Biochemist: The target is a DUF7793 domain-containing protein from Arthrobacter.

Target sequence: MQRCGAGTGAFPNGMQELDSELVSEERSMAASPIIAGKFQLERAEEGVLTLRWAESSHVTVEDVWALVDSMQPLSARDCSLMLVDLNSMVTLTRQALNLLAGLRDVPIVAAVGRSPVEKVLITHFQAVHRPSYLIEYFEDRDEALAWLHQQPIAHLALRA

Starting minibinder: SKAKEKLIEKLKEFLEKLSDDPSIISYSYKNDKGEYIGGLFIVENKEQAERVINDVIKALEEL

The two are predicted to dock like this:
Amino acid sequence: MQRCGAGTGAFPNGMQELDSELVSEERSMAASPIIAGKFQLERAEEGVLTLRWAESSHVTVEDVWALVDSMQPLSARDCSLMLVDLNSMVTLTRQALNLLAGLRDVPIVAAVGRSPVEKVLITHFQAVHRPSYLIEYFEDRDEALAWLHQQPIAHLALRA
Amino acid sequence: SKAKEKLIEKLKEFLEKLSDDPSIISYSYKNDKGEYIGGLFIVENKEQAERVINDVIKALEEL
């Protein structure tokens, strides 16, 4: 089936290519970032959802429900690859962690952090809360994105 | 030192806003040498979380 194409058409002979990006702009405007309480969620290219919790967040089960509600218009069955930018300071409740581990709309998550503390957080989450999806930790955002797109399930996430 | 003082301020904010059922407290900051320093605590309840956060604040203030 066809993908959302990258518009690479050249308009030769001295004309500027002003109109070739209109389709992308419409999708971007419709996918404006969602800021709900303590997080920012936006749909990026190629079916990747990006999640960023507010700095110094105290994450509760109510916050996770808000995230779930915000994901529905963005994550539909199109493609639910997720990249999570981990904050350097966070607290989470037990119920929030359990609910995060039980999310069903995201088969694969790349978690991006900057220090060993965030890696331990993800390792603890994997071992104790046993998320229903694949989650891996990265310190490099580009590496995380490449990993997401290389996973076998990524082809299924791009279905029409 | 400025990063440390900001971390202390943020930890005090955590104390004010803790829920009744905390489980993980995670923090890090970048020191003057450019190194990340921090910790992660697994706690059983709010009282334990408050104790841990206060202990971390006290330790940071003594540096």
């Amino acid at each position: 089936m066809q993908r959302c194409g990258a518009g690479t058409g050249a308009f030769p002979n001295g004309m500027q290519e002003l109109d070739s990006e209109l389709v992308s702009e419409e999708r971007s405007m419709a996918a404006s970032p969602i800021i709900a309480g303590k997080f920012q969620l936006e749909r990026a290219e190629e079916g990747v959802l990006t999640l960023r919790w507010a700095e110094s967040s105290h994450v509760t089960v109510e916050d996770v429900w808000a995230l779930v509600d915000s994901m529905q218009p963005l994550s539909a069955r199109d493609c639910s690859l997720m990249l999570v930018d981990l904050n350097s300071m966070v607290t989470l409740t037990r119920q929030a962690l359990n609910l995060l581990a039980g999310l069903r709309d995201v088969p694969i998550v790349a978690a991006v952090g900057r220090s060993p503390v965030e890696k331990v957080l993800i390792t603890h989450f994997q071992a104790v809360h046993r998320p229903s999806y694949l989650i891996e930790y990265f310190e490099d955002r580009d590496e995380a994105l490449a990993w997401l797109h290389q996973q076998p399930i990524a082809h299924l996430a791009l279905r029409a | 030192s400025k990063a440390k003082e900001k971390l202390i301020e943020k930890l005090k904010e955590f104390l004010e806003k803790l829920s009744d059922d905390p489980s993980i407290i995670s923090y890090s900051y970048k020191n003057d040498k450019g190194e990340y320093i921090g910790g992660l605590f697994i706690v059983e309840n709010k009282e334990q979380a408050e104790r841990v956060i206060n202990d971390v604040i006290k330790a940071l203030e003594e540096l």

Structural biologist: All the structures and binding outcomes here are computed predictions, and none has been measured.

Biochemist: What does Phe14Asp + Tyr36Asp do to the binder?

Structural biologist: Phe14, in the first helix, lies against the target's Ser56, Met89, Val90 and Thr91, while Tyr36, in the second strand, meets its Arg114 and Ser115. The mutant is expected to reduce affinity greatly, and it has no reliable docked position. Replacing rings with small, charged groups probably removes useful packing, though either edit could be responsible.

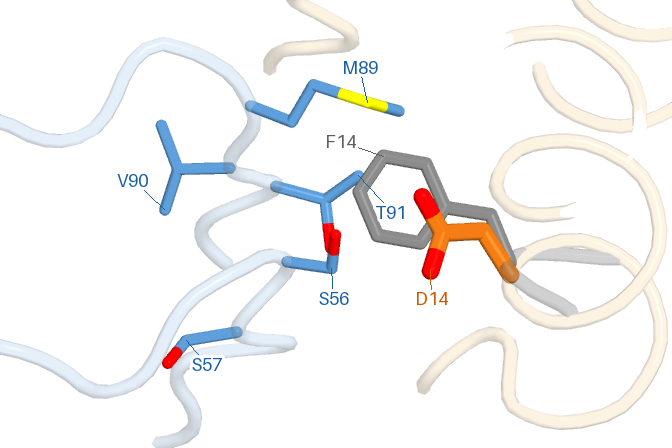
Phe14Asp, overlaid on the earlier pose near target Ser56, Met89, Val90 and Thr91, with the old side chain gray, the new one orange and target residues blue. Throughout, dashed lines are the polar contacts of just the one model drawn; the description keeps to bonds found in a majority of the models.

Biochemist: And Ile24Asn + Leu40Val?

Structural biologist: Ile24, in the first strand, hydrogen-bonds backbone to backbone with target Leu92 and nestles among Leu92, Leu97, Leu121 and His124. Leu40, in the second, touches the target's Val120 and Leu121. This pair is expected to reduce affinity sharply, leaving the placement uncertain. That greasy patch may suit neither a polar amide nor a shorter side chain.

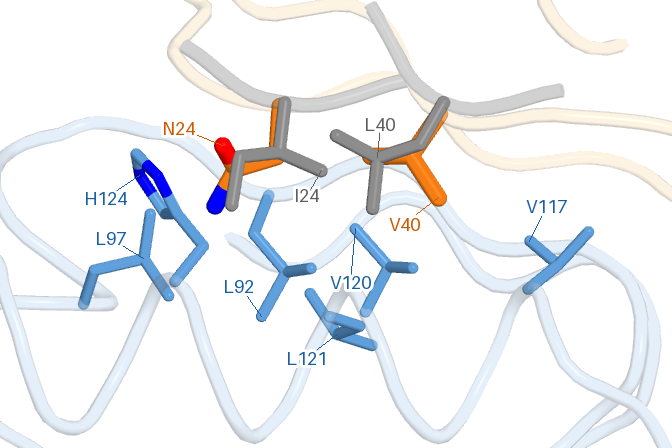
Ile24Asn + Leu40Val, overlaid on the earlier pose beside target Leu92, Leu97, Val120, Leu121 and His124.

Biochemist: What about Ile24Val + Leu40Tyr?

Structural biologist: These replace the same two residues on the target's leucine-rich patch. Again the mutant is expected to reduce affinity greatly, with no trustworthy pose. Valine is shorter and tyrosine bulkier, so I suspect that shape matters here as well as hydrophobicity.

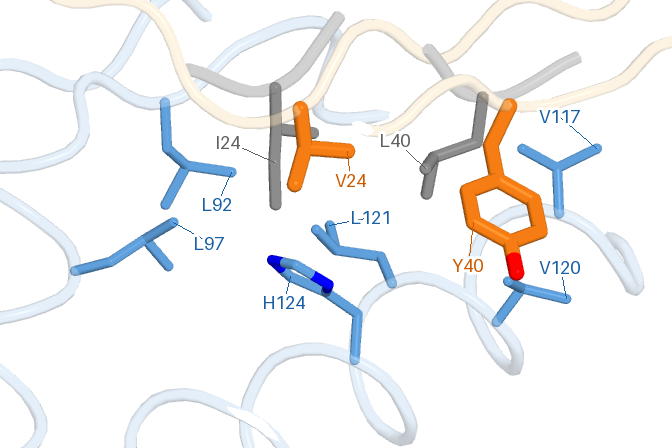
Ile24Val + Leu40Tyr with target Leu92, Leu97, Val120, Leu121 and His124.

Biochemist: How does Ser26Asn fare?

Structural biologist: Ser26, in the first strand, pairs its backbone with target Val90. The edit is expected to reduce affinity, and the binder cannot be placed with confidence. A larger polar group may fit poorly where the strands meet.

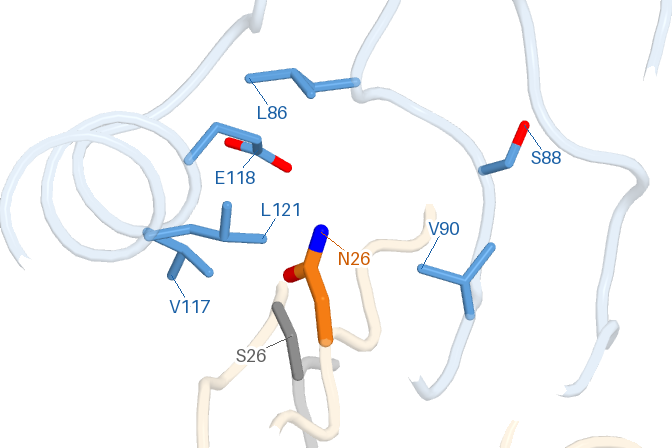
Ser26Asn near target Ser88, Val90, Val117 and Leu121.

Biochemist: And Ser19Asp?

Structural biologist: Ser19 is a loop residue that only grazes the target's Thr60 and Thr93. Aspartate is expected to reduce affinity. It rests against Thr93, and hydrogen bonds and a salt bridge appear elsewhere, but binder Phe14 and Tyr27 lose target Met89, and Ile24 loses its packing with Leu92. Those losses might outweigh the gains.

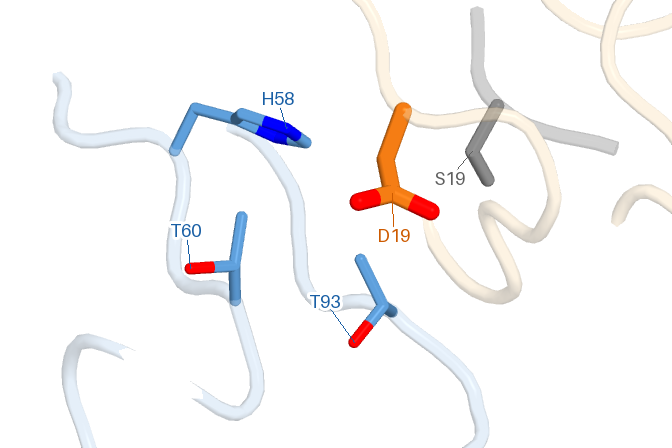
Ser19Asp near target His58, Thr60 and Thr93.

Biochemist: What happens with Ser26Ala + Tyr36Trp?

Structural biologist: Ser26 has its backbone bond to target Val90, and Tyr36 contacts target Arg114 and Ser115. Together the edits are expected to enhance affinity, so this becomes the baseline. Ala26 keeps the bond, Trp36 reaches Pro116 as well, and binder Ser28 gains a hydrogen bond to Ser115. A broader ring and a small nonpolar strand residue could each help. The Met89 and Leu92 packing lost with Ser19Asp goes here too, so that loss alone cannot explain the earlier result.

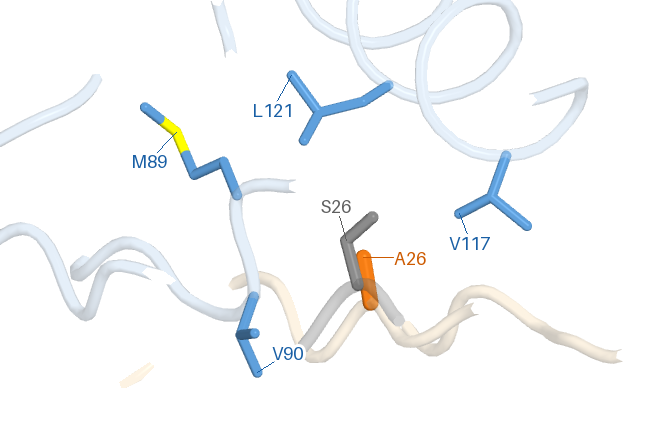
Ser26Ala near target Met89, Val90, Val117 and Leu121.

Biochemist: From that baseline, what about Lys6Tyr + Ile24Ser?

Structural biologist: Lys6, in the first helix, has no steady partner. Ile24 bonds to the backbone of target Leu92 and touches Leu97, Leu121 and His124. The combination is expected to reduce affinity severely, and no dependable pose emerges. Stripping away Ile24's hydrophobic bulk is the likelier cause, although it is not isolated.

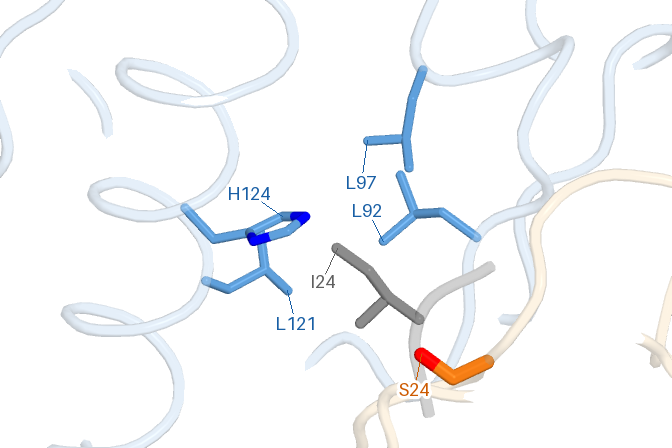
Ile24Ser, overlaid on the earlier pose among target Leu92, Leu97, Leu121 and His124.

Biochemist: And Lys17Met + Val43Ala?

Structural biologist: Lys17, in the first helix, brushes target His58, and Val43, in the second strand, bonds through its backbone to target Arg94. This mutant is expected to reduce affinity. Met17 still only brushes His58, and Ala43 loses the bond. Binder Pro22 and Glu44 pick up Arg94, while Asp21 and Ser23 lose backbone bonds to Arg94 and Leu92. Valine may help hold this region in shape.

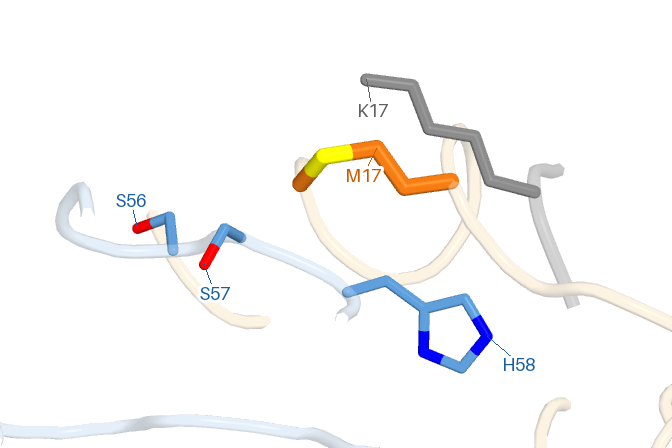
Lys17Met near target Ser56, Ser57 and His58.

Biochemist: What does Lys17Asn do alone?

Structural biologist: It replaces the same lysine at the fringe of target His58, and is expected to leave affinity about unchanged. Asparagine makes equally faint contact, so the positive charge seems dispensable. The baseline stays.

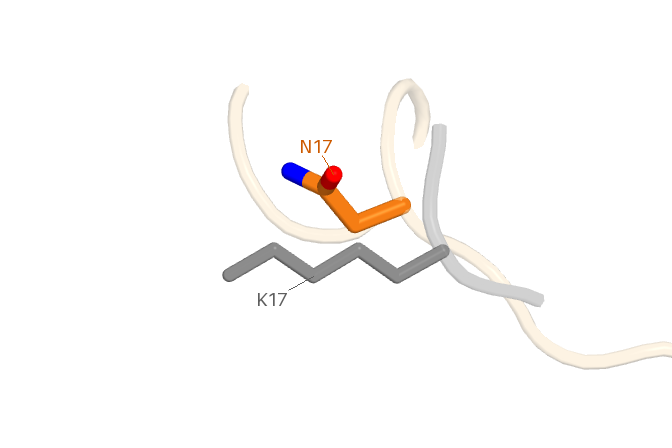
Lys17Asn, with no target residue close enough to be drawn.

Biochemist: How about Pro22Val?

Structural biologist: Pro22, in the loop before the first strand, skims the target's Leu92, Thr93 and Arg94. Valine is expected to enhance affinity and joins the baseline. It settles against target His58, and binder Ile24 regains its packing with Leu92. The branched side chain, perhaps helped by a freer backbone, seems to fit this edge better.

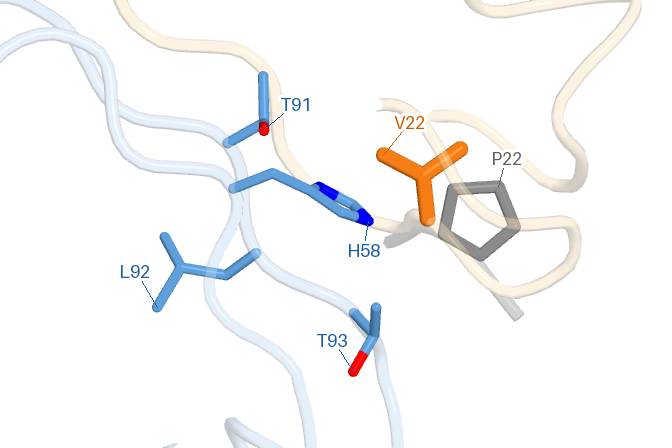
Pro22Val with target His58, Thr91, Leu92 and Thr93.

Biochemist: Then Val22Ala + Gly39Thr?

Structural biologist: Val22 has that contact with target His58, and Gly39, in the second strand, is just within reach of target Val117. The edits are expected to reduce affinity greatly. Ala22 loses His58, while Thr39 still hardly meets Val117. The lost packing may matter, and threonine may crowd the binder's own fold, but the contacts don't explain so large a drop.

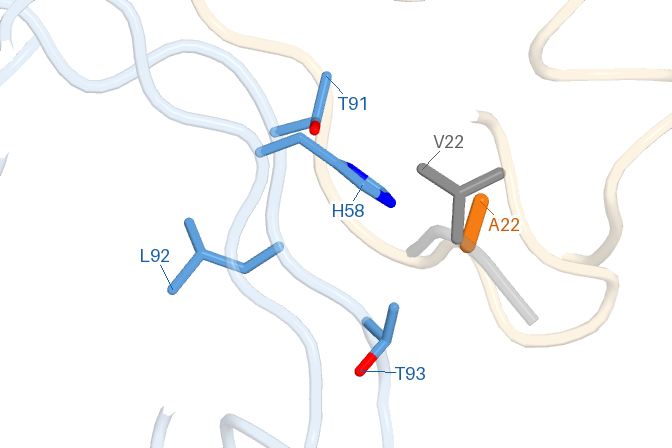
Val22Ala near target His58, Thr91, Leu92 and Thr93.

Biochemist: What of Phe14Val + Leu18Met?

Structural biologist: In this baseline Phe14 touches the target's Ser56, Met89, Val90 and Thr91, and the loop residue Leu18 touches Thr91. Affinity is expected to stay much the same, and neither edit is kept. Val14 retains only Val90, and Met18 grazes His58. New contacts may compensate, including binder Lys10 with Ser56 and Val22 with Thr91. An aromatic ring is apparently not essential at 14.

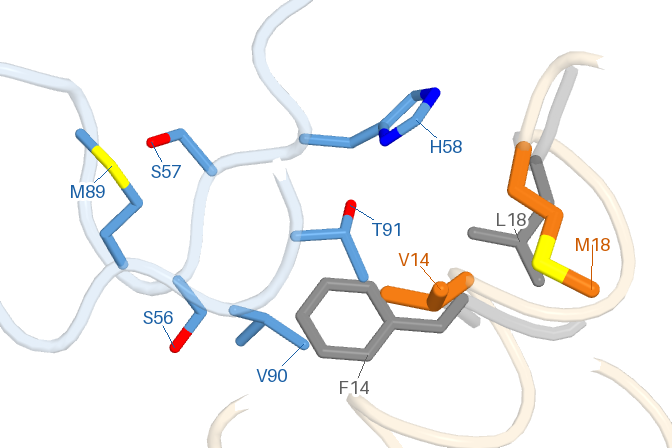
Phe14Val + Leu18Met with target Ser56, His58, Met89, Val90 and Thr91.

Biochemist: And Ser19Asp on the present baseline?

Structural biologist: Here Ser19 hydrogen-bonds to target His58 through both backbone and side chain. This time the edit is expected to have little effect on affinity, and it is not adopted. Asp19 has no steady contact, so those bonds seem to be worth little. The same edit can behave differently as its surroundings change.

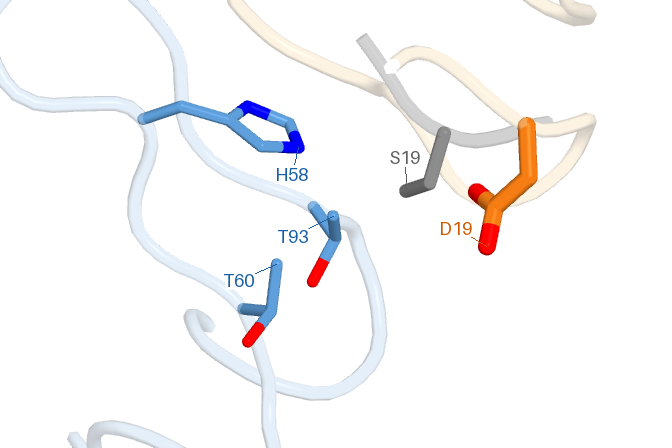
Ser19Asp near target His58, Thr60 and Thr93.

Biochemist: What about Lys10Arg + Leu11Lys?

Structural biologist: Both original residues lean on target Met89 from the first helix. The pair is expected to reduce affinity. Arg10 only skirts the target's Glu55 and Ser56, Lys11 has no stable partner, and binder Phe14 loses Val90. A charge in place of leucine plausibly suits the methionine poorly.

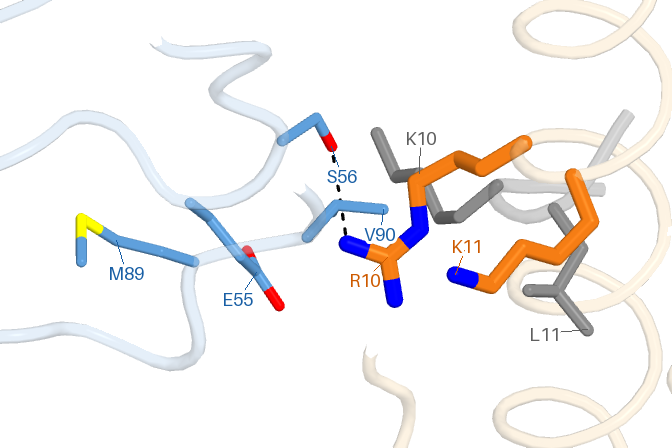
Lys10Arg + Leu11Lys near target Glu55, Ser56, Met89 and Val90.

Biochemist: And Asp21Gly + Ser23Gly?

Structural biologist: Asp21, in the loop, touches target Thr93 and bonds to Arg94's backbone. Ser23, in the first strand, bonds to target Leu92's backbone and touches Arg94. The glycines are expected to reduce affinity. Both backbone bonds survive, but the packing goes, as does binder Ile24's with Leu92. Extra flexibility may also make the strand costlier to order.

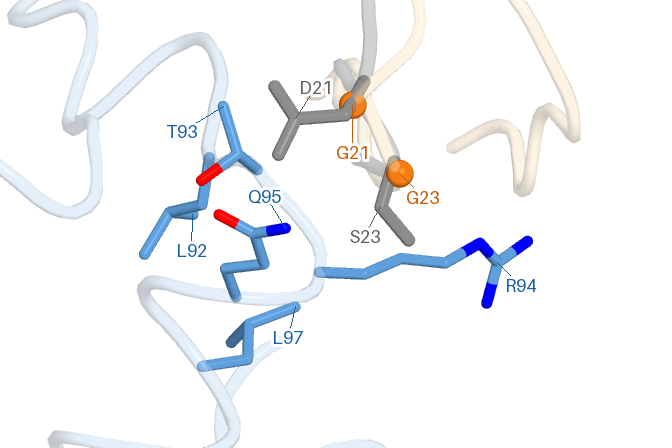
Asp21Gly + Ser23Gly with target Leu92, Thr93, Arg94 and Gln95.

Biochemist: What does Leu7Glu do?

Structural biologist: Leu7 is another first-helix residue against target Met89. Glutamate is expected to reduce affinity. It makes no lasting contact, and binder Val43 loses its bond to Arg94, though Ser23 and Leu40 gain some packing. The methionine probably prefers a nonpolar neighbor.

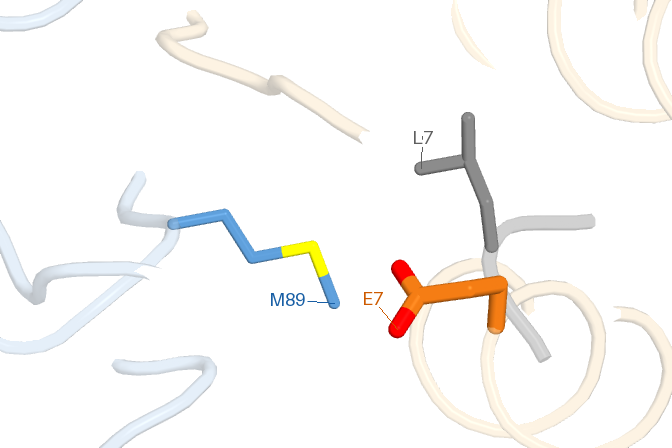
Leu7Glu beside target Met89.

Biochemist: How does Leu18Met + Glu44Asp fare?

Structural biologist: Leu18 rests on target Thr91, and Glu44, in a loop, lightly touches target Arg94. This mutant is expected to reduce affinity. Met18 gives up Thr91 for a glancing contact with His58, and Asp44 stays marginal. Losing Thr91 could matter, but Met18 is tolerated alongside Val14, so the cause is unclear.

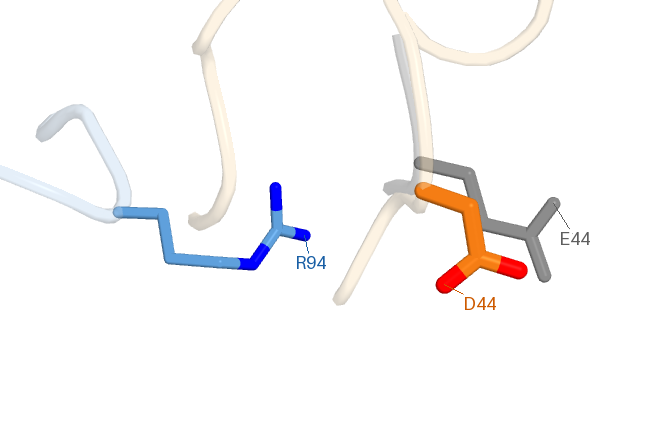
Glu44Asp near target Arg94.

Biochemist: And Lys17Ile + Ser19Asp?

Structural biologist: In this baseline Lys17 hydrogen-bonds to the backbone of target Ser56, and Ser19 to target His58. The edits are expected to enhance affinity, and both are kept. Ile17 lies against His58, Asp19 has no steady partner, and binder Phe14 and Ser23 gain contacts with Ser57 and Thr93. Since Ser19Asp alone changes little on this baseline, isoleucine's packing is the likely source, though the two could cooperate.

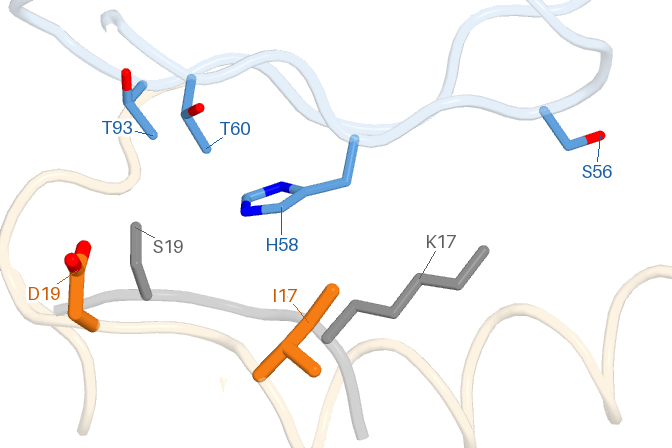
Lys17Ile + Ser19Asp with target Ser56, His58, Thr60 and Thr93.

Biochemist: Which design is best overall?

Structural biologist: That one, carrying Lys17Ile + Ser19Asp + Pro22Val + Ser26Ala + Tyr36Trp. It is expected to enhance affinity greatly over the start, and its interface is confidently predicted.

Final sequence: SKAKEKLIEKLKEFLEILDDDVSIIAYSYKNDKGEWIGGLFIVENKEQAERVINDVIKALEEL

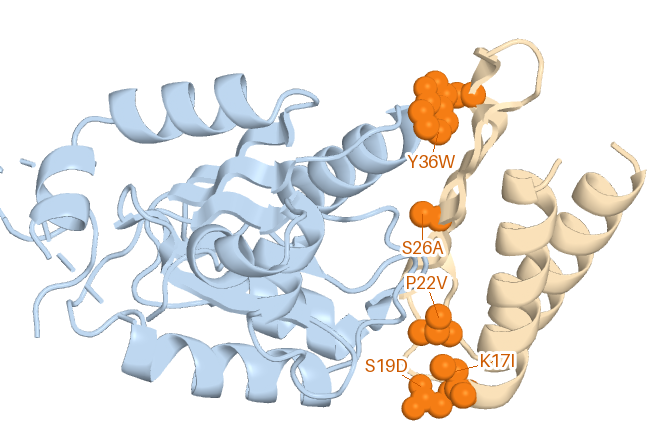
The final complex, with the target pale blue, the binder pale orange and side chains that differ from the start as orange spheres.

Biochemist: So what does this target want from a binder?

Structural biologist: The predictions favor a strand that pairs with the target's backbone, through binder Ser23 and Ile24 at Leu92 and Ala26 at Val90. Beside it, the aliphatic Ile24, Leu40 and Ile42 cover the patch formed by target Leu92, Leu97, Val120, Leu121 and His124. Binder Asp21 supplies a salt bridge to target Arg94, which Val43's backbone also holds.

Around that core, they favor branched nonpolar residues at binder positions 17 and 22, near target His58, and a nonpolar residue at 14 against Val90. A small side chain at 26 is favored together with tryptophan at 36, which spans target Arg114 to Pro116.

They disfavor glutamate at 7 and asparagine at 26. With less certainty, because these edits come in pairs, they also argue against shrinking Ile24, resizing Leu40, putting charges at 11, 14 or 36, placing glycines at 21 and 23, trimming Val22 or Val43, and enlarging Gly39.